The target was a carrier domain-containing protein from Planosporangium.

Target sequence: MSVRIAQEDLAVFLDAGAGLKIPVADLTPDAQFASLGVDSLAVLGLTAEIERRYHVKLTAEVTGSTSIAAFLRSVNEQLLAAA

Starting binder sequence: SSRVEAFMRRAREVFREAGIPAPEDPRAVFPLLYNFKMYVREAARRGEEVPEDLIELAFDALEELEEDPDATEAQRAEIRMAIRELREEVEALQ

This is the structural model for those sequences.
């Protein structure tokens, strides 16, 4: 069964994993994590929630310049490989 | 109790006294650390103090998370970055 997350899922995971409430409309493909307030603590919480939800271990190197599109692409590739 | 649990208990105390909502979810260490970092940043901007014992507990919690034998290399690197980022915010309290 194929698993894929979108911007709507990302907003839920940021809230659940980091307590960071970003409107889905702000999670545009080119938006960068630093501009959205997603720092290392937010990344840790976000990835932990994704790992828990889908029973995977993620390897993601996220920087402040990482875009929403790049993050989602990397995560979705890993979710597909784990399927 | 662990260093993570000690941080979470103390942070909730401080946030309650400050009127700041805090998650009750036992999985909530990272949201609580994030909220604490923002609390430190805001205190620095306003020239307000942050309880020194809570600062120490936050770093103790991050160190325990970094020492977790189940943590991946990527997770350890992110925790080390989180420690550096929090230290920068704490230094701004001066």
């Amino acid at each position: 069964m194929s698993v894929r997350i979108a911007q709507e899922d990302l907003a839920v995971f940021l809230d659940a994993g980091a307590g960071l409430k970003i409107p889905v409309a702000d999670l545009t493909p080119d938006a960068q994590f630093a501009s959205l307030g997603v720092d290392s603590l937010a990344v840790l919480g976000l990835t932990a929630e994704i790992e828990r939800r889908y029973h995977v271990k993620l390897t993601a190197e996220v920087t402040g310049s990482t875009s929403i599109a790049a993050f989602l692409r990397s995560v979705n590739e890993q979710l597909l490989a784990a399927a | 109790s662990s260093r993570v649990e000690a941080f979470m208990r103390r942070a909730r105390e401080v946030f309650r006294e400050a009127g700041i909502p805090a998650p009750e979810d036992p999985r909530a260490v990272f949201p609580l650390l994030y909220n604490f970092k923002m609390y430190v940043r805001e205190a620095a901007r306003r020239g307000e103090e942050v309880p020194e014992d809570l600062i120490e507990l936050a770093f103790d919690a991050l160190e325990e998370l970094e020492e977790d034998p189940d943590a991946t290399e990527a997770q350890r690197a992110e925790i080390r970055m989180a420690i550096r980022e929090l230290r920068e915010e704490v230094e701004a309290l001066q």

All structures were computed, as was every verdict on whether a change strengthened, weakened or maintained binding; nothing was measured.

The first mutant combined Phe30His in the binder's second helix with Ile79Phe in its fourth. Phe30 had rested against target Leu44 and Gly45, and Ile79 against the same leucine. Predicted binding was reduced relative to the starting design. Both new residues kept those contacts, and His30 also reached target Ala48. A more polar ring or extra bulk may have suited this nonpolar patch less well, but the effects could not be separated.

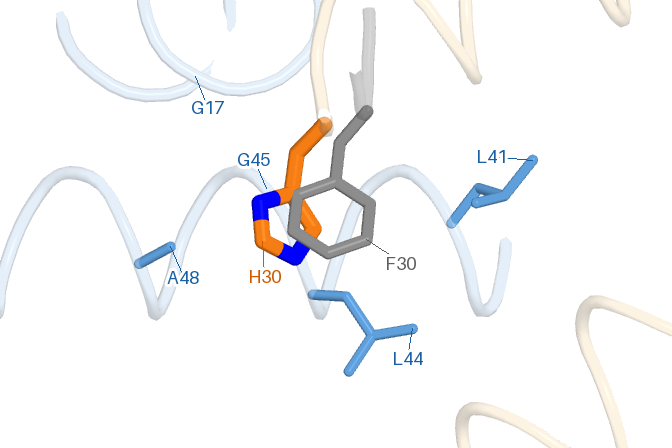
Phe30His near target Leu44, Gly45 and Ala48, with the old side chain gray, the new one orange and target residues blue. The close-ups each come from a single predicted structure, whose polar contacts are dashed; the text counts only contacts that most of the models share.

Phe30Met was next paired with Glu85Asn. Phe30 covered target Leu44 and Gly45, while Glu85, in the fourth helix, hydrogen-bonded to target Ser40, including its backbone, and lay near the similarly negative Asp39. This mutant was a poorer predicted binder. The model could not place it reliably on the target, leaving no contacts from which to explain the loss.

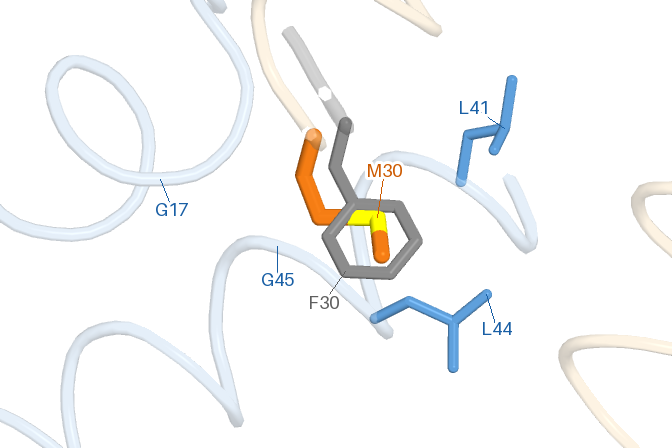
Phe30Met with target Leu41, Leu44 and Gly45.

Arg27Tyr replaced a binder loop residue that leaned against target Arg52, positive charge beside positive charge. Predicted binding was essentially unchanged. Tyr27 found no lasting partner, while binder Phe30 picked up target Ala48 and binder Glu78 picked up Val43. The arginine pairing seemed to matter little either way, and the starting design remained the running best.

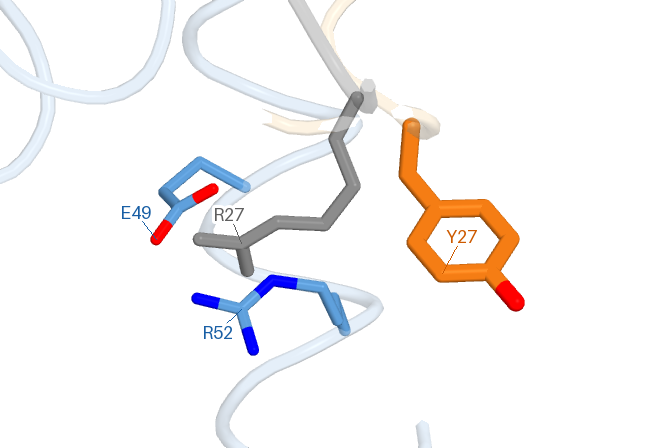
Arg27Tyr with target Glu49 and Arg52.

Glu85Tyr put an aromatic ring in place of the glutamate that bonded to target Ser40 beside Asp39. The mutant underperformed in silico. Tyr85 only grazed Ser40, and the hydrogen bonds were gone. The bulky ring was probably a poor fit for this small polar site.

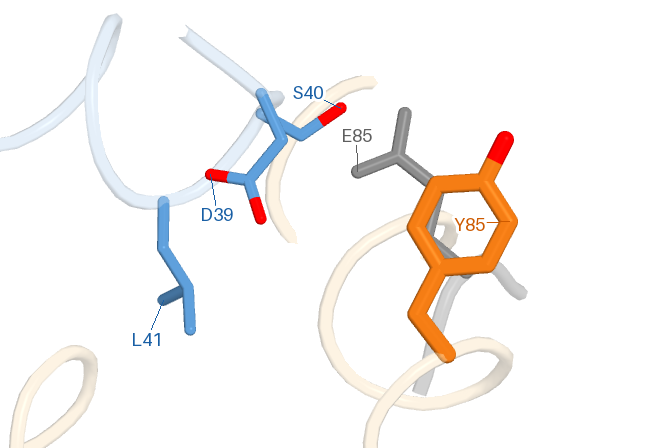
Glu85Tyr with target Asp39, Ser40 and Leu41.

Glu85Gln kept the size of that same Ser40-bonding side chain but removed its charge. It made no appreciable difference to predicted binding and was not carried forward. Gln85 just brushed target Asp39 and Ser40. Relief from repulsion by Asp39 may have offset the lost hydrogen bonds, or those bonds may have been less important than a modestly sized side chain.

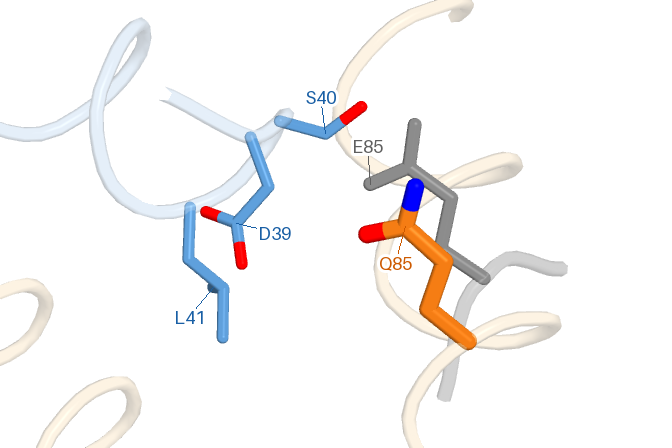
Glu85Gln with target Asp39, Ser40 and Leu41.

Tyr34Gly and Glu78Gln were then made together. In the binder's second helix, Tyr34 had lain across target Leu20, Asp39, Leu41 and Ala42; in the fourth, Glu78 had hydrogen-bonded to Ser40 and touched Leu44. Predicted binding was greatly improved, and this mutant became the running best. Gly34 retained only a faint contact with Leu41. Gln78 kept the hydrogen bond and nestled against Ser40, Val43 and Leu44, and binder Glu85 also settled against Ser40. A neutral amide may have been easier than a carboxylate to bury beside nonpolar residues, or losing the tyrosine may have let the helices seat better. Neither swap was tested alone.

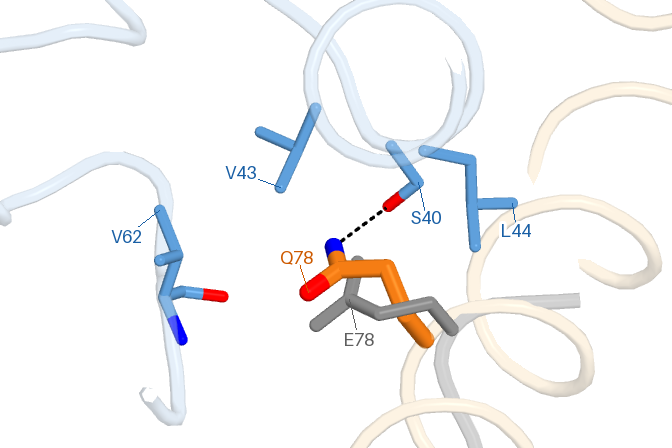
Glu78Gln with target Ser40, Val43, Leu44 and Val62.

Phe30Asp exchanged the ring lying over target Leu44 and Gly45 for a short acid. The result was a much poorer predicted binder. Asp30 touched Leu44 and Ala48 but not Gly45, and nearby contacts shifted: binder Leu33 lost target Leu41, while binder Pro31 reached Ala48 and Glu49. A charge that prefers water was likely costly on this nonpolar surface, and the helix appeared to reposition.

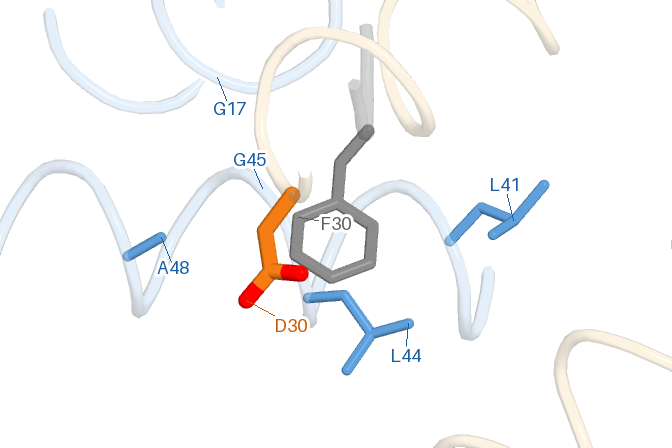
Phe30Asp with target Leu41, Leu44, Gly45 and Ala48.

Gly34Arg placed a long, positive side chain where glycine had scarcely reached target Leu41. It outperformed the running best in silico and took its place. Arg34 lay along target Leu20, Asp39, Leu41 and Ala42, as the original tyrosine had, and added a salt bridge to Asp39 and a hydrogen bond to the Gly37 backbone. Arginine plausibly suited this mixed surface because its hydrocarbon stem could cover the leucines while its tip met polar partners. It also favors a helix more than glycine does.

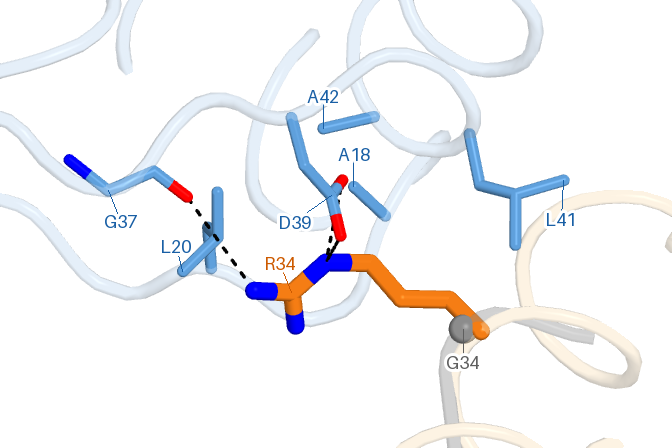
Gly34Arg with target Leu20, Gly37, Asp39, Leu41 and Ala42.

Phe30Tyr added a hydroxyl to the ring, which by now touched target Leu44, Gly45 and Ala48. Predicted binding stayed about level, so phenylalanine was retained. Tyr30 held Leu44 and Gly45, though not Ala48. The six-membered ring seemed to be the useful feature, with the hydroxyl merely tolerated.

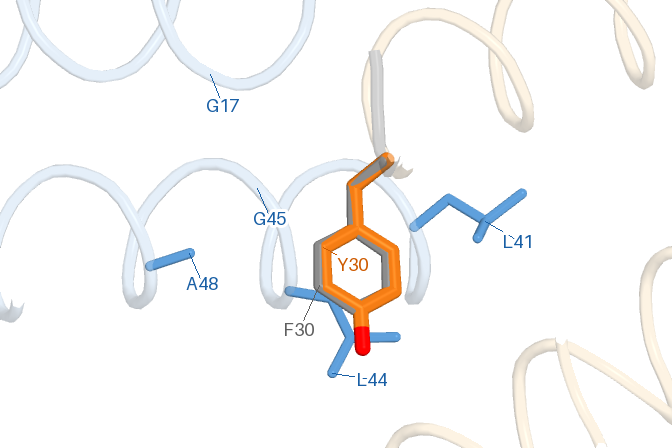
Phe30Tyr with target Leu44, Gly45 and Ala48.

Ala82Phe enlarged a small residue in the binder's fourth helix that sat against target Leu41. Predicted binding fell sharply, and no dependable arrangement of the complex emerged. The likeliest reading was that alanine's methyl group already filled the available space and a phenyl ring prevented a close approach.

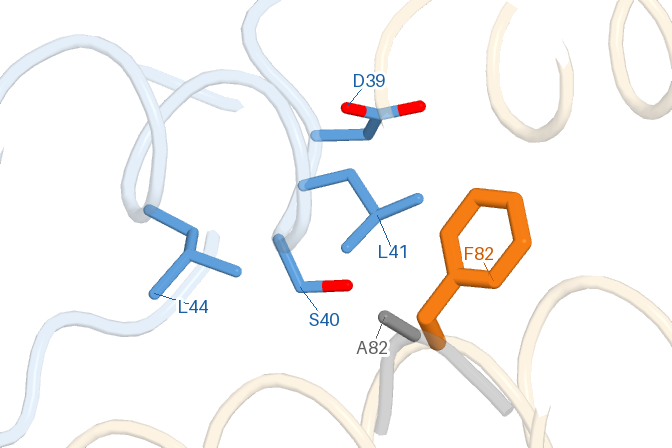
Ala82Phe with target Ser40, Leu41 and Leu44.

Another mutant joined Phe30Leu with Glu85Lys, replacing both the ring over target Leu44, Gly45 and Ala48 and the glutamate bonded to Ser40. It underperformed the running best by a wide margin in silico. Leu30 still reached Leu44 and Gly45, but Lys85 formed no persistent contact, despite the negative Asp39 nearby. Binder Lys37 also lost target Leu41, and binder Asp70 lost its bond to Lys57. Either the smaller nonpolar residue or the long cation could have unsettled the interface.

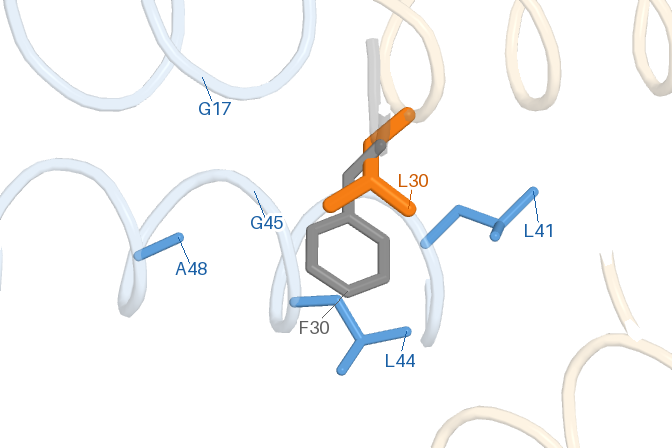
Phe30Leu with target Leu44, Gly45 and Ala48.

Lys37Asn shortened and neutralized a residue in the binder's second helix that formed a salt bridge with target Asp39 and lay against Leu41. Predicted binding was greatly reduced. Asn37 had no salt bridge and only skimmed Leu41, and binder Arg34 no longer lay snugly against Asp39. Lysine's reach and charge probably both mattered, even with Arg34 supplying another positive charge close by.

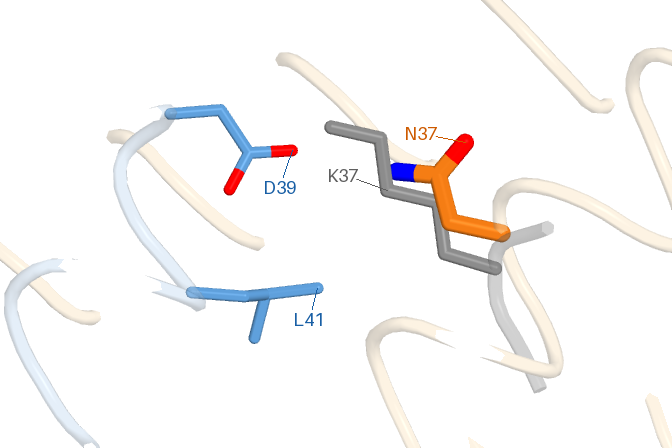
Lys37Asn with target Asp39 and Leu41.

Glu85Arg, on its own, reversed the charge of the residue bonded to target Ser40 and close to Asp39. This made a poorer predicted binder. Arg85 engaged nothing consistently, and binder Arg34 again lost its close fit against Asp39. New contacts from binder Gln78 to the target Val62 backbone and from binder Met81 to Ser40 did not compensate. With Arg34 and Lys37 already serving Asp39, another long cation may have had little to gain and fitted poorly beside Ser40.

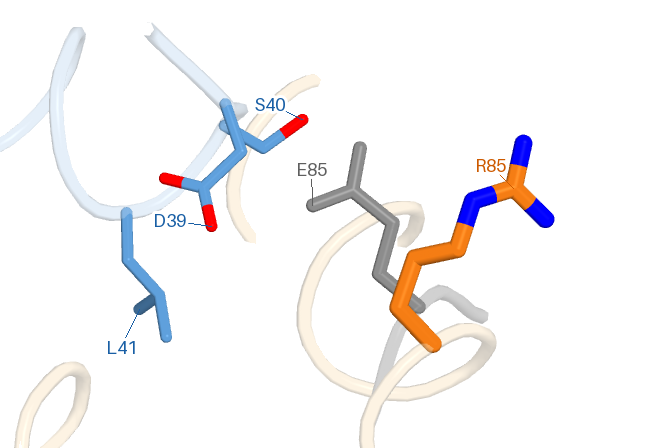
Glu85Arg with target Asp39, Ser40 and Leu41.

Asp70Gly removed the side chain of a binder loop residue whose backbone hydrogen-bonded to target Lys57. The mutant performed about as well as the running best in silico and was not adopted. Gly70 made the same bond, which likely explained why the side chain was dispensable.

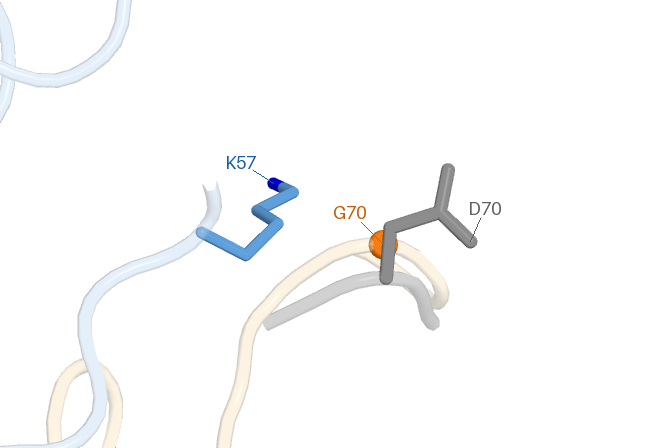
Asp70Gly with target Lys57.

Gln78Trp introduced a large ring where glutamine hydrogen-bonded to target Ser40 and touched Val43 and Leu44. Predicted binding was reduced. Trp78 spread farther, reaching target Val62 and Thr63, but gave up the hydrogen bond, and binder Glu85 lost its bond to the Ser40 backbone. The broader coverage apparently did not repay the disturbance around Ser40.

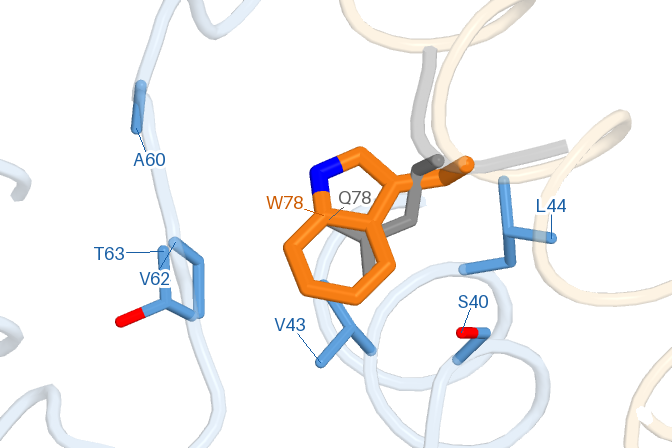
Gln78Trp with target Ser40, Val43, Leu44, Val62 and Thr63.

Arg34Ala was combined with Glu85Gln. Arg34 had covered target Leu20, Leu41 and Ala42 while bonding to Gly37 and Asp39, and Glu85 had bonded to Ser40. The pair underperformed in silico. Ala34 touched only target Ala18 and Leu41, whereas Gln85 lay against Asp39 and kept the bond to the Ser40 backbone. Losing arginine was the likelier cause, since Glu85Gln alone had been neutral, although in an earlier background.

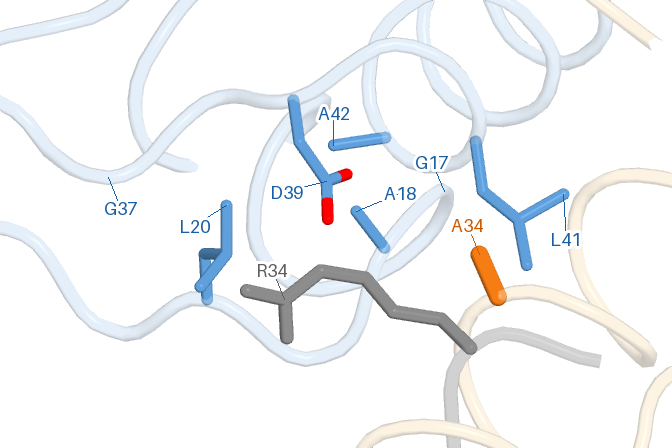
Arg34Ala with target Ala18, Leu20, Gly37, Asp39 and Leu41.

Ala71Glu, at a binder loop position with no regular target partner, was tried alongside Glu85Arg, which again replaced the glutamate bonded to target Ser40. Predicted binding was reduced. Glu71 made only glancing contact with target Lys57, and Arg85 stayed disengaged, although binder Gln75 gained a hydrogen bond to Lys57. The outcome resembled that of Glu85Arg alone, suggesting that the added acid contributed little.

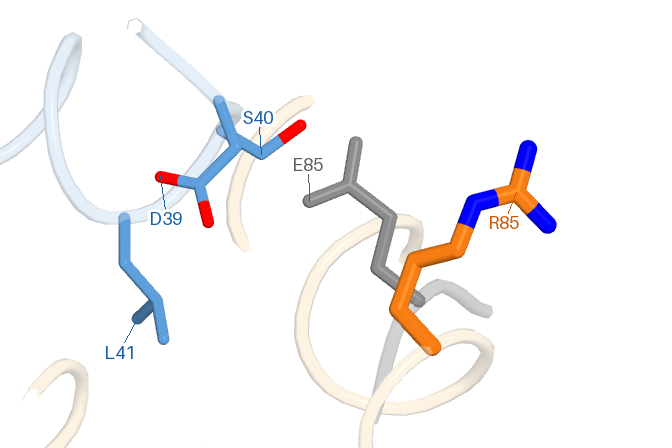
Glu85Arg with target Asp39, Ser40 and Leu41.

Pro31Arg changed a residue in the binder's second helix that touched target Gly17. The mutant was a better predicted binder and became the running best. Arg31 extended across target Gly17, Ala18 and Gly19, and binder Ala74 gained contact with Thr59. No salt bridge appeared for the new arginine, so the benefit probably came from a long side chain covering these small residues, or from relieving proline's constraint on the helix.

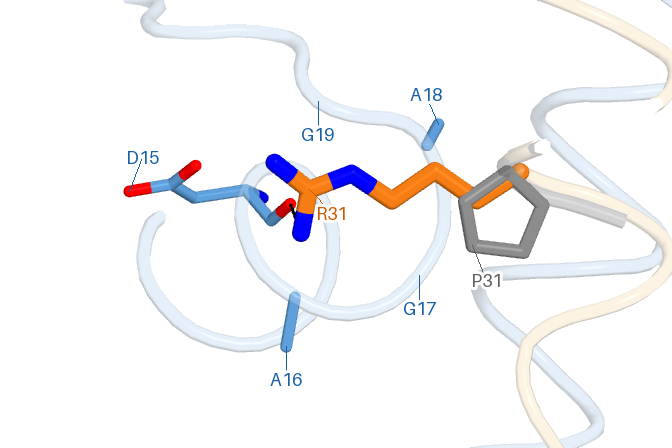
Pro31Arg with target Gly17, Ala18 and Gly19.

That mutant was the best overall. It differed from the start by Pro31Arg, Tyr34Arg and Glu78Gln and was a far better predicted binder, with a confidently modelled interface.

Final binder sequence: SSRVEAFMRRAREVFREAGIPAPEDPRAVFRLLRNFKMYVREAARRGEEVPEDLIELAFDALEELEEDPDATEAQRAQIRMAIRELREEVEALQ

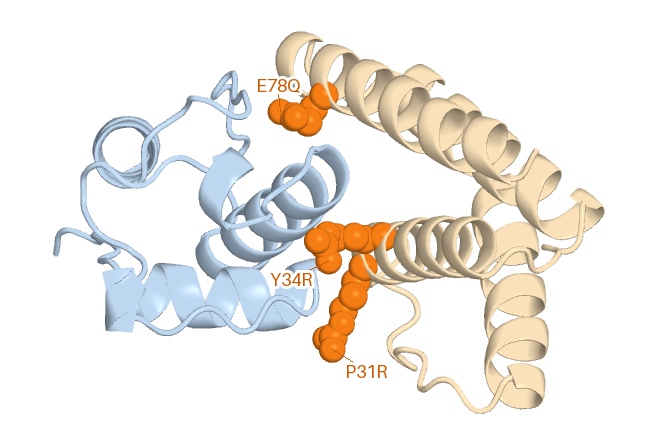
The whole final complex, with the target pale blue, the binder pale orange and the side chains that differ from the start shown as orange spheres.

The predictions favored a binder whose second and fourth helices enclosed the target stretch from Asp39 to Gly45. Target Asp39 was best served by long, positive side chains at binder positions 34 and 37, which also covered Leu41. The nonpolar surface at target Leu44 and Gly45 favored phenylalanine or tyrosine at binder position 30, with Ile79 alongside, and target Leu41 favored the small Ala82 opposite it. Around target Ser40, the preferred binder residues were medium-sized and polar: glutamine at 78, though its gain over glutamate was never isolated, and glutamate or glutamine at 85. Arginine at binder position 31 usefully extended the interface over target Gly17 to Gly19, while the side chains at 27 and 70 appeared to matter little.

The predictions weighed most heavily against an acid at binder position 30, a short neutral residue at 37 and a bulky ring at 82. They also disfavored large rings at 78 or 85 and a positive charge at 85, however attractive that charge looked beside target Asp39.